# Shaping an antibody against a Vibrio acetyltransferase

An aspartate sat in a short target loop, just ahead of a strand that offered its backbone for pairing. Together with a neighboring helix, these formed the site for an antibody Fv on a GNAT family N-acetyltransferase from the Vibrio harveyi group.

The target, possibly one domain of the protein: MVFDTRKAESDDYEFLFELKKLAEYEPIKAVFGWDENVQRKIHCDEWADDKPTIIQLDGIRIGSYLVQNHSDHLYFGRFFLLPQCQGMGIGSQVLKSVIQLAREKSE

The starting antibody: VH: EVQLVESGGGVVQPGGSLRLSCVASGFKFRKFTFNWVRQAPGKGLEWVAFVNSDGSEKYYAESVRGRFTISRDDSKNTVFLQMDSLRPEDTAIYYCAKSFLLIIGRAPYTRLLHWGQGTLVTVSS VL: QSALTQPASVSGSPGQSITISCTGTTSDVGALNFISWYQQHPGKAPKAIIFDVSGRPSGISNRFSGSKFGNTASLTISGLQAEDEADYYCAASEGTPSVLFGGGTKVTVL

Structure prediction before any mutation:
């Protein structure tokens, strides 16, 4: 599977919120109830903290993940894909690239 | 070149104490985490302890918890293992190993990148 | 309650390929992507030969390759040479920075 990645920009803000909502709406609603204002505040805080990487397939945004380079470790998380793009091997390819980056940082 | 040189091993009676040192060179000491791994005579490898770069997180194998303390001194590029209340089953070669973690979500994954030559600890009467 | 099971010994003749298995009972599927392999010659310190299932550190011969299928990671040594005679350990993490080692496999070159 061939896909591209890029750092998120301001035009990606709403896409990222909707992507996260698709992944998390049902479990959050079931346990806490979904409050759009609370979730937008969390999103705003995450956006201010660090911008994730956008996953694109044929120029179309399909997912995101966050990689952070800390002094003694590499963090990988906040990985989301649109449901119709799951099960295509994209997650495995992203993980391989993150593993390679961790090797480079341990040099 | 990356080097880790352990010292401080020796023969001690049960209940005694030893302090192991691991002097590092050839890399930016502050950018890495460190581990002690031991190997009893004729046996396999057993992970013992971990310390992160600023010393704020330390982890121990259950077999040594409460008796061993890992620490680091960045000014000396040195990792320590203080071993108290030593037992015959602590007899082993103790290796120092540097690591760099990959954290995925909440799960850390350790790779033991480079190992020292080891120092022998013998606990006998 | 995890364990990494390796055969106690494997042997082969010079030039042959051998494979060492490492079977996990861990429930952490993510840990299976980070199996490492360490080589230890008699009287020497261990040395990393494979990280993250199949990655080779700099200076490690391409005769060493790694793979996984299901709950089993494998180390393959092709073109077996006398200097490959050593003990081999697989290793994985389990939710903390701790490391779980397999029991080790003694490779004998006949």
């Amino acid at each position: 599977m061939v896909f591209d990645t890029r750092k998120a920009e301001s035009d990606d803000y709403e896409f990222l919120f909707e992507l996260k909502k698709l992944a998390e709406y049902e479990p959050i609603k079931a346990v806490f109830g979904w409050d759009e204002n609370v979730q937008r505040k969390i999103h705003c805080d995450e956006w201010a903290d660090d911008k994730p990487t956008i996953i694109q397939l044929d120029g179309i945004r399909i997912g995101s993940y966050l990689v952070q380079n800390h002094s003694d470790h590499l963090y990988f998380g906040r990985f989301f894909l649109l449901p119709q793009c799951q099960g295509m091997g994209i997650g495995s390819q992203v993980l391989k690239s993150v593993i390679q980056l961790a090797r480079e940082k341990s040099e | 070149e990356v080097q880790l040189v352990e010292s401080g091993g020796g023969v001690v009676q049960p209940g005694g104490s030893l302090r192991l040192s691991c002097v590092a060179s050839g890399f930016k000491f502050r950018k890495f985490t460190f581990n002690w791994v031991r190997q009893a005579p004729g046996k396999g490898l057993e992970w013992v302890a971990f310390v992160n770069s600023d010393g704020s997180e330390k982890y121990y194998a259950e077999s040594v918890r409460g008796r061993f303390t890992i620490s680091r001194d960045d000014s000396k590029n040195t990792v320590f293992l203080q071993m108290d209340s030593l037992r015959p089953e602590d007899t082993a070669i103790y290796y120092c190993a540097k690591s760099f973690l990959l954290i995925i979500g909440r799960a850390p994954y350790t790779r033991l990148l480079h190992w020292g030559q080891g120092t022998l600890v013998t606990v006998s009467s | 309650q995890s364990a990494l099971t390796q055969p106690a010994s494997v042997s082969g003749s010079p030039g042959q390929s051998i494979t060492i298995s490492c079977t996990g009972t861990t429930s952490d599927v993510g840990a299976l992507n980070f199996i490492s392999w360490y080589q230890q010659h008699p009287g020497k310190a261990p040395k990393a030969i494979i990280f993250d299932v199949s990655g080779r550190p700099s200076g490690i011969s391409n005769r060493f390759s790694g793979s996984k299928f299901g709950n089993t990671a494998s180390l393959t040594i092709s073109g077996l040479q006398a200097e490959d005679e050593a003990d081999y350990y697989c290793a994985a993490s389990e939710g903390t920075p701790s490391v779980l080692f397999g029991g080790g496999t003694k490779v004998t070159v006949l």

All structures and outcomes here were predicted by a structural model, so they are plausible but unverified. Numbering is sequential along each chain.

At the start, the backbones of heavy-chain Leu101, Ile103 and Gly105, in CDR-H3, paired with target Leu74 and Phe76. Heavy-chain Ser53 hydrogen-bonded to the target aspartate, Asp72, while the light chain met the helix. Each design was built on the best so far, the incumbent, and compared with it.

## 1. CDR-H3 and CDR-L1

Heavy-chain Ile103Ser/Leu113Asn with light-chain Asn33Arg was computed to be strongly unfavorable. Heavy-chain Ser103 kept the backbone pairing but gave up isoleucine's packing against target His73 and Tyr75. Heavy-chain Asn113 traded packing for a hydrogen bond to target Ser106, and light-chain position 33 remained disengaged. The strand may need side-chain cover as well as hydrogen bonds, though no mutation was tested alone.

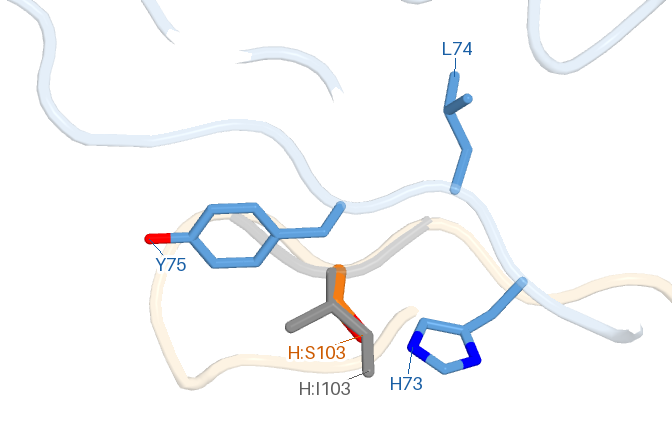
Heavy-chain Ile103Ser, with the old side chain gray, the new one orange, and target His73, Leu74 and Tyr75 blue. Throughout, dashed lines are the polar contacts of just the one model drawn; the text counts only contacts that most of the models share.

## 2. CDR-H1 and the paired strand

The computed effect of heavy-chain Thr33Pro/Leu102Phe/Gly105Thr was severely unfavorable. The original residues had met target Asp72, Leu74 with Ala102, and Phe76, respectively. The variant could not be placed reliably, so crowding along the strand was only a possible explanation.

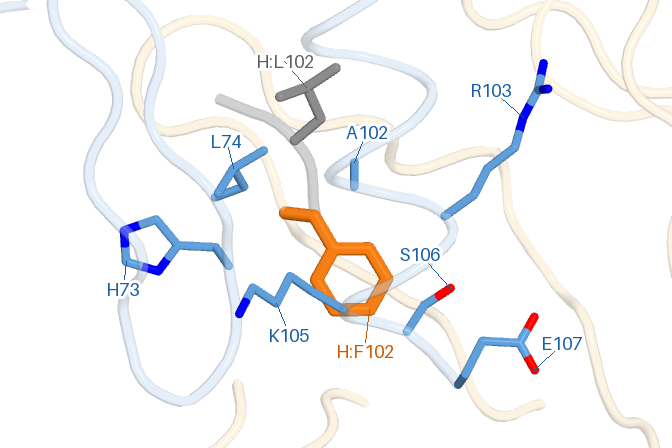
Heavy-chain Leu102Phe, overlaid on the earlier pose near target Leu74 and Ala102.

## 3. Along the paired strand

Heavy-chain Leu102Met/Ile103Phe/Gly105Ile was also computed to be highly unfavorable. All three positions had lain against the target strand, and no dependable arrangement remained. The replacements were hydrophobic, which suggested that shape mattered as well as greasiness.

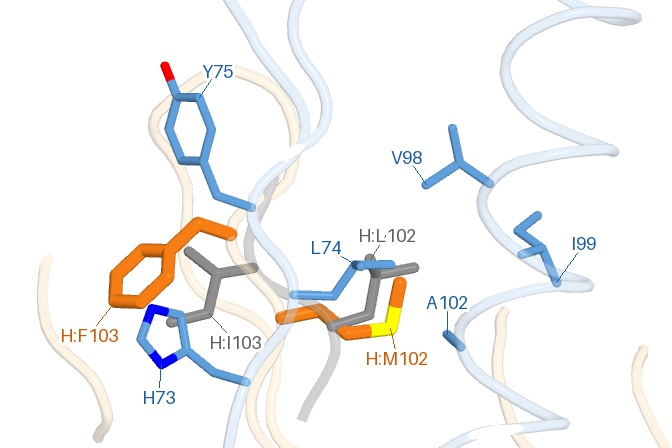
Heavy-chain Leu102Met/Ile103Phe beside target His73, Leu74, Tyr75 and Ala102.

## 4. Two phenylalanines and a proline

Heavy-chain Phe32Tyr/Phe100Asn with light-chain Pro57Leu was computed to be favorable and became the incumbent. Heavy-chain residue 32 left target Ser106 to graze Asp72, and light-chain Leu57 now brushed Ser106. Heavy-chain Asn100 retained little of phenylalanine's broad packing.

Elsewhere, heavy-chain Lys31 gained packing against target Ser71, and heavy-chain Leu101 added packing against His73 and a backbone hydrogen bond to Asp72. A closer fit around the target loop may have outweighed the losses.

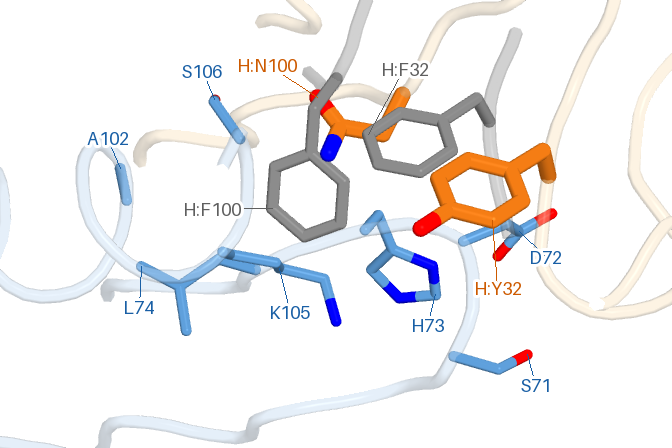
Heavy-chain Phe32Tyr/Phe100Asn near target Asp72, His73, Lys105 and Ser106.

## 5. Across the heavy-chain loops

For heavy-chain Tyr32Ile/Ser53Asn/Arg111Tyr, the computed result was strongly unfavorable. The tyrosine and arginine had made only glancing contacts, whereas the serine had hydrogen-bonded to target Asp72. Losing that compact hydroxyl may have hurt, but the new interface was too uncertain to tell.

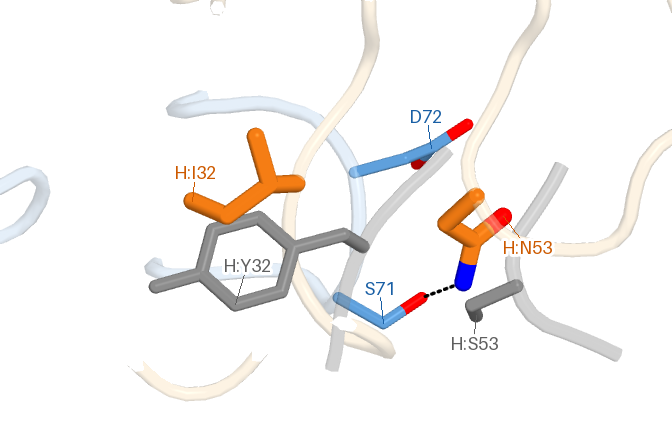
Heavy-chain Tyr32Ile/Ser53Asn beside target Ser71 and Asp72.

## 6. The flanks of CDR-H3

Heavy-chain Asn100Phe/Thr110Pro/Leu113Pro was computed to be deeply unfavorable, and no trustworthy complex emerged. The leucine had rested against target Ser106, while the threonine had no steady partner. Because the starting antibody had accommodated this phenylalanine, suspicion fell on the prolines, which restrict the backbone and remove its amide hydrogen.

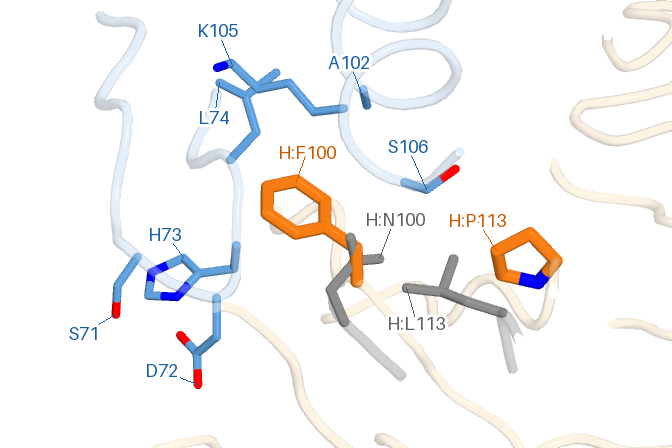
Heavy-chain Asn100Phe/Leu113Pro near target Asp72, His73, Lys105 and Ser106.

## 7. CDR-H3 and two light-chain loops

Combining heavy-chain Asn100Arg with light-chain Phe34Gly/Arg56Leu was computed to be unfavorable. The new arginine hydrogen-bonded to target Asn69 and the backbones of His70 and Ser71. However, light-chain Gly34 lost the ring's packing against target Ile99, and light-chain Leu56 lost a backbone hydrogen bond to target Arg103. New polar contacts apparently did not repay a looser hold on the helix.

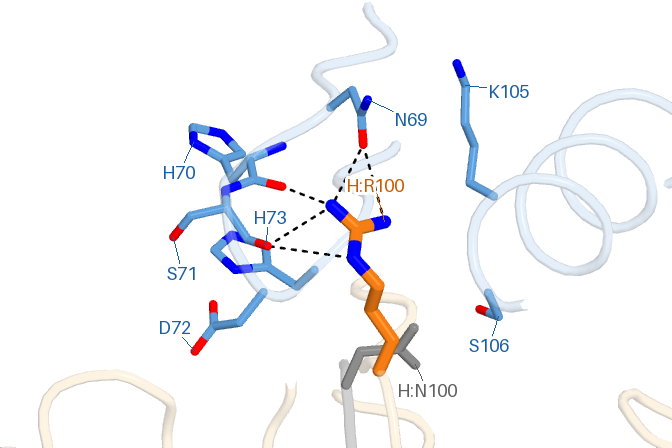
Heavy-chain Asn100Arg beside target Asn69, His70, Ser71 and Asp72.

## 8. Facing loop, strand and helix

Heavy-chain Ser53Val/Leu101Ile with light-chain Asp52Tyr was computed to be very unfavorable. The old residues had contacted the target's Asp72 loop, its strand and Ile99, respectively, and their replacements could not be located with confidence. Valine lacks serine's hydroxyl, isoleucine branches near the backbone and tyrosine adds bulk, so any of them could have contributed.

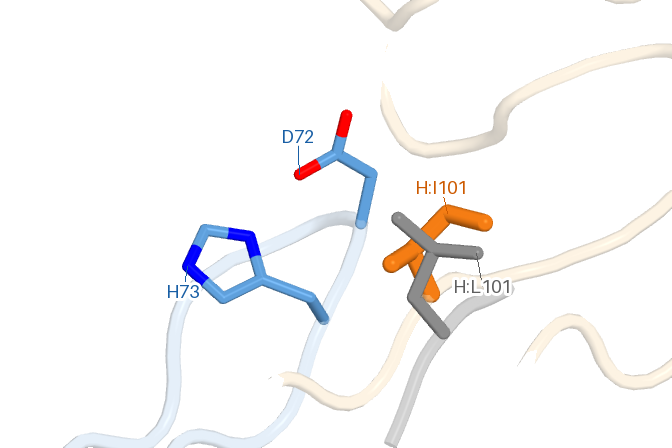
Heavy-chain Leu101Ile, superimposed on the earlier pose beside target Asp72 and His73.

## 9. Around the helix end

A strongly unfavorable outcome was computed for heavy-chain Leu113His with light-chain Arg56Trp/Leu57His. These positions had met target Arg103 and Ser106. Three new rings might have crowded that region, but there was no reliable geometry to confirm it.

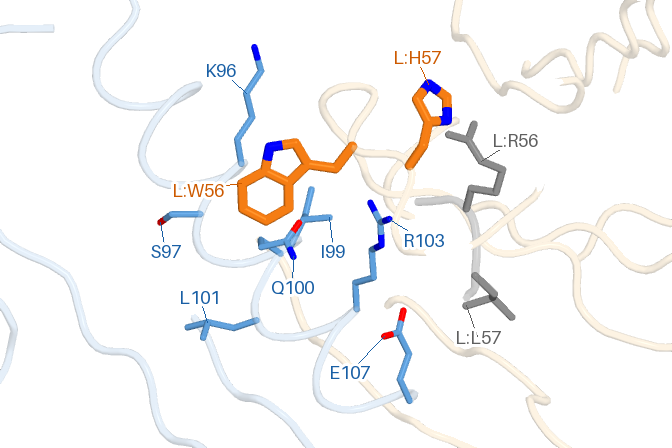
Light-chain Arg56Trp/Leu57His, laid over the earlier pose near target Ile99, Arg103 and Glu107.

## 10. Aliphatic residues of CDR-H3

Heavy-chain Ile103Asp/Ile104Tyr/Leu113Asn was computed to be sharply unfavorable, leaving the docking unresolved. The isoleucines had covered target His73, Tyr75 and Phe76. A carboxylate probably suited this aromatic surface poorly, echoing the serine in design 1, although both designs also carried heavy-chain Leu113Asn.

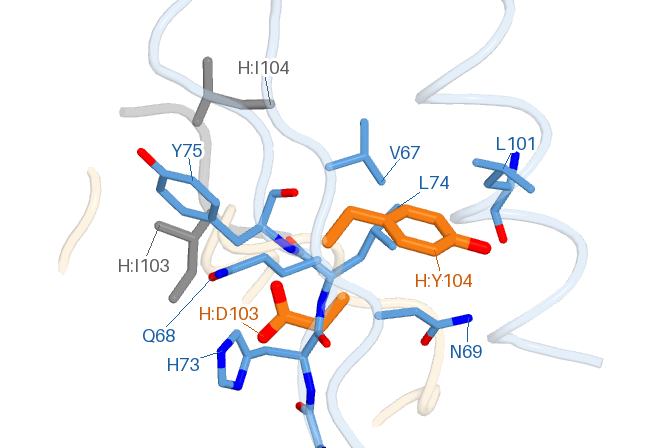
Heavy-chain Ile103Asp/Ile104Tyr, overlaid on the earlier pose near target His73, Leu74 and Tyr75.

## 11. CDR-H1 and the base of CDR-H3

The computed effect of heavy-chain Thr33Ser/Asn100Phe/Leu113Tyr was favorable, making this the incumbent. Where threonine had only leaned against target Asp72, serine hydrogen-bonded through both backbone and side chain, taking over from heavy-chain Ser53. The restored phenylalanine spanned target Ser71 through Leu74 and reached Ala102, Lys105 and Ser106 on the helix. Heavy-chain Tyr113 met target Glu107 rather than Ser106.

Heavy-chain Tyr32 also settled against target Ser71 and Asp72. Polar anchoring and aromatic packing may have worked together, but their shares could not be separated.

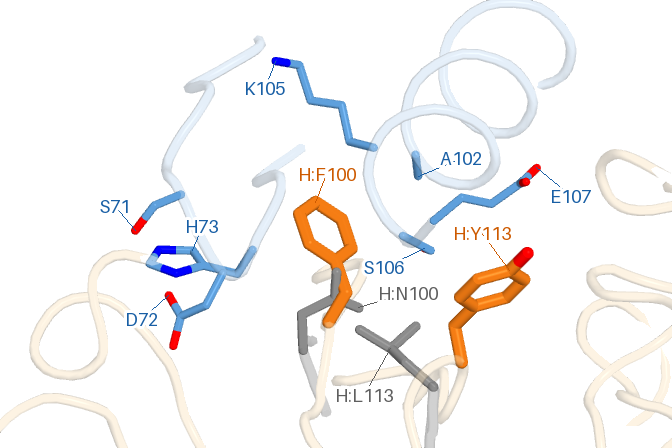
Heavy-chain Asn100Phe/Leu113Tyr near target Asp72, His73, Ser106 and Glu107.

## 12. CDR-H1 and outer CDR-H3

Heavy-chain Tyr32Phe/Ala107Leu/Pro108Tyr was computed to be unfavorable. Without its hydroxyl, heavy-chain residue 32 moved from target Ser71 and Asp72 to Ser106, and its neighbors Lys31 and Ser33 lost backbone hydrogen bonds to the target loop. The other mutated positions had no steady target contact before or after, which pointed tentatively to the lost hydroxyl.

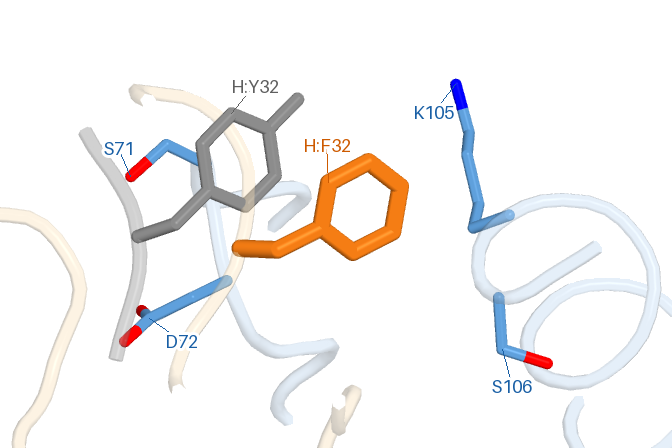
Heavy-chain Tyr32Phe among target Ser71, Asp72, Lys105 and Ser106.

## 13. CDR-H1, CDR-H3 and CDR-L3

Heavy-chain Tyr32Phe/Ala107Leu with light-chain Glu94Val was likewise computed to be unfavorable. The phenylalanine again left the target loop, skimming Lys105 and Ser106, and heavy-chain Ser33 lost its hydrogen bonds to target Asp72. The leucine and valine found no lasting partner. This strengthened the case for tyrosine, although Ala107Leu was common to both designs.

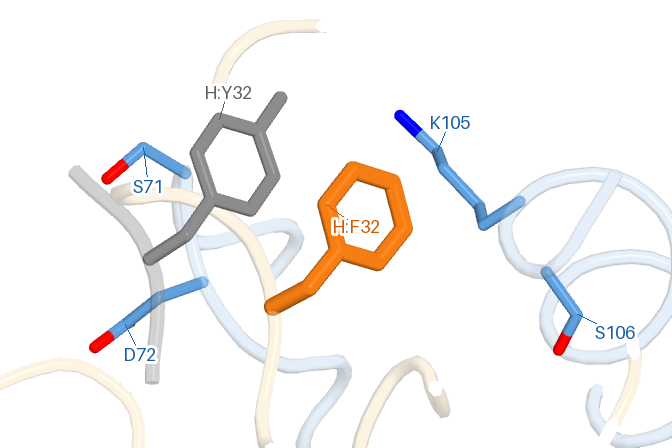
Heavy-chain Tyr32Phe shown with target Ser71, Asp72, Lys105 and Ser106.

## 14. Around the aspartate

For heavy-chain Ser33His/Ser53His/Phe100Lys, the computed outcome was heavily unfavorable, with no credible placement. The histidines may have been too bulky for the serines' places beside target Asp72. Lysine also put a positive charge where a ring had packed against target Lys105.

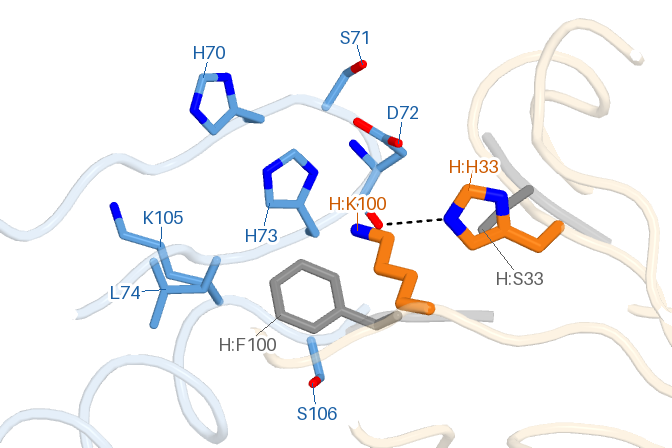
Heavy-chain Ser33His/Phe100Lys near target Asp72, His73 and Lys105.

## What this target wanted

Design 11 finished best and was computed to be far more favorable than the start. It carried heavy-chain Phe32Tyr/Thr33Ser/Leu113Tyr and light-chain Pro57Leu.

Its sequence: VH: EVQLVESGGGVVQPGGSLRLSCVASGFKFRKYSFNWVRQAPGKGLEWVAFVNSDGSEKYYAESVRGRFTISRDDSKNTVFLQMDSLRPEDTAIYYCAKSFLLIIGRAPYTRLYHWGQGTLVTVSS VL: QSALTQPASVSGSPGQSITISCTGTTSDVGALNFISWYQQHPGKAPKAIIFDVSGRLSGISNRFSGSKFGNTASLTISGLQAEDEADYYCAASEGTPSVLFGGGTKVTVL

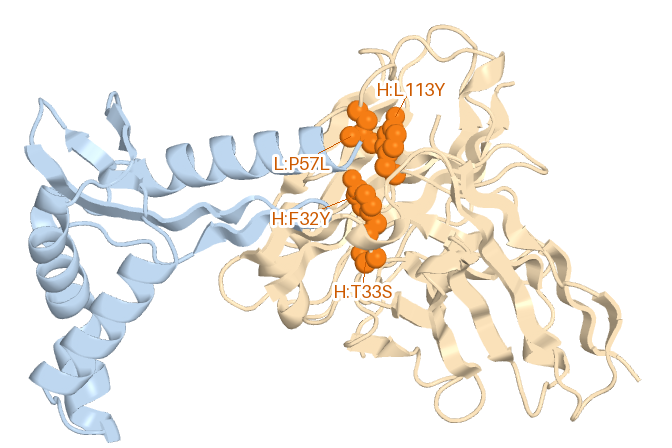
The final complex, with the target pale blue, the antibody pale orange and side chains that differ from the start as orange spheres.

The predictions favored keeping heavy-chain Leu101 through Gly105 paired with the target strand, with their aliphatic side chains and glycine intact. At the target's Asp72 loop, they favored hydroxyl-bearing residues, heavy-chain Tyr32 and a small Ser33. Heavy-chain Phe100 bridged loop and helix, although asparagine was tolerated there.

Along the helix, light-chain Phe34 covered target Ile99, and light-chain Asp52 formed a salt bridge with target Arg103. Light-chain Leu57 and heavy-chain Tyr113 supplied packing against target Glu107.

Mutations always came in groups, so the cautions remained inferences: the predictions disfavored polar or bulkier replacements along the paired strand, new prolines in CDR-H3, and larger residues in place of the serines beside target Asp72.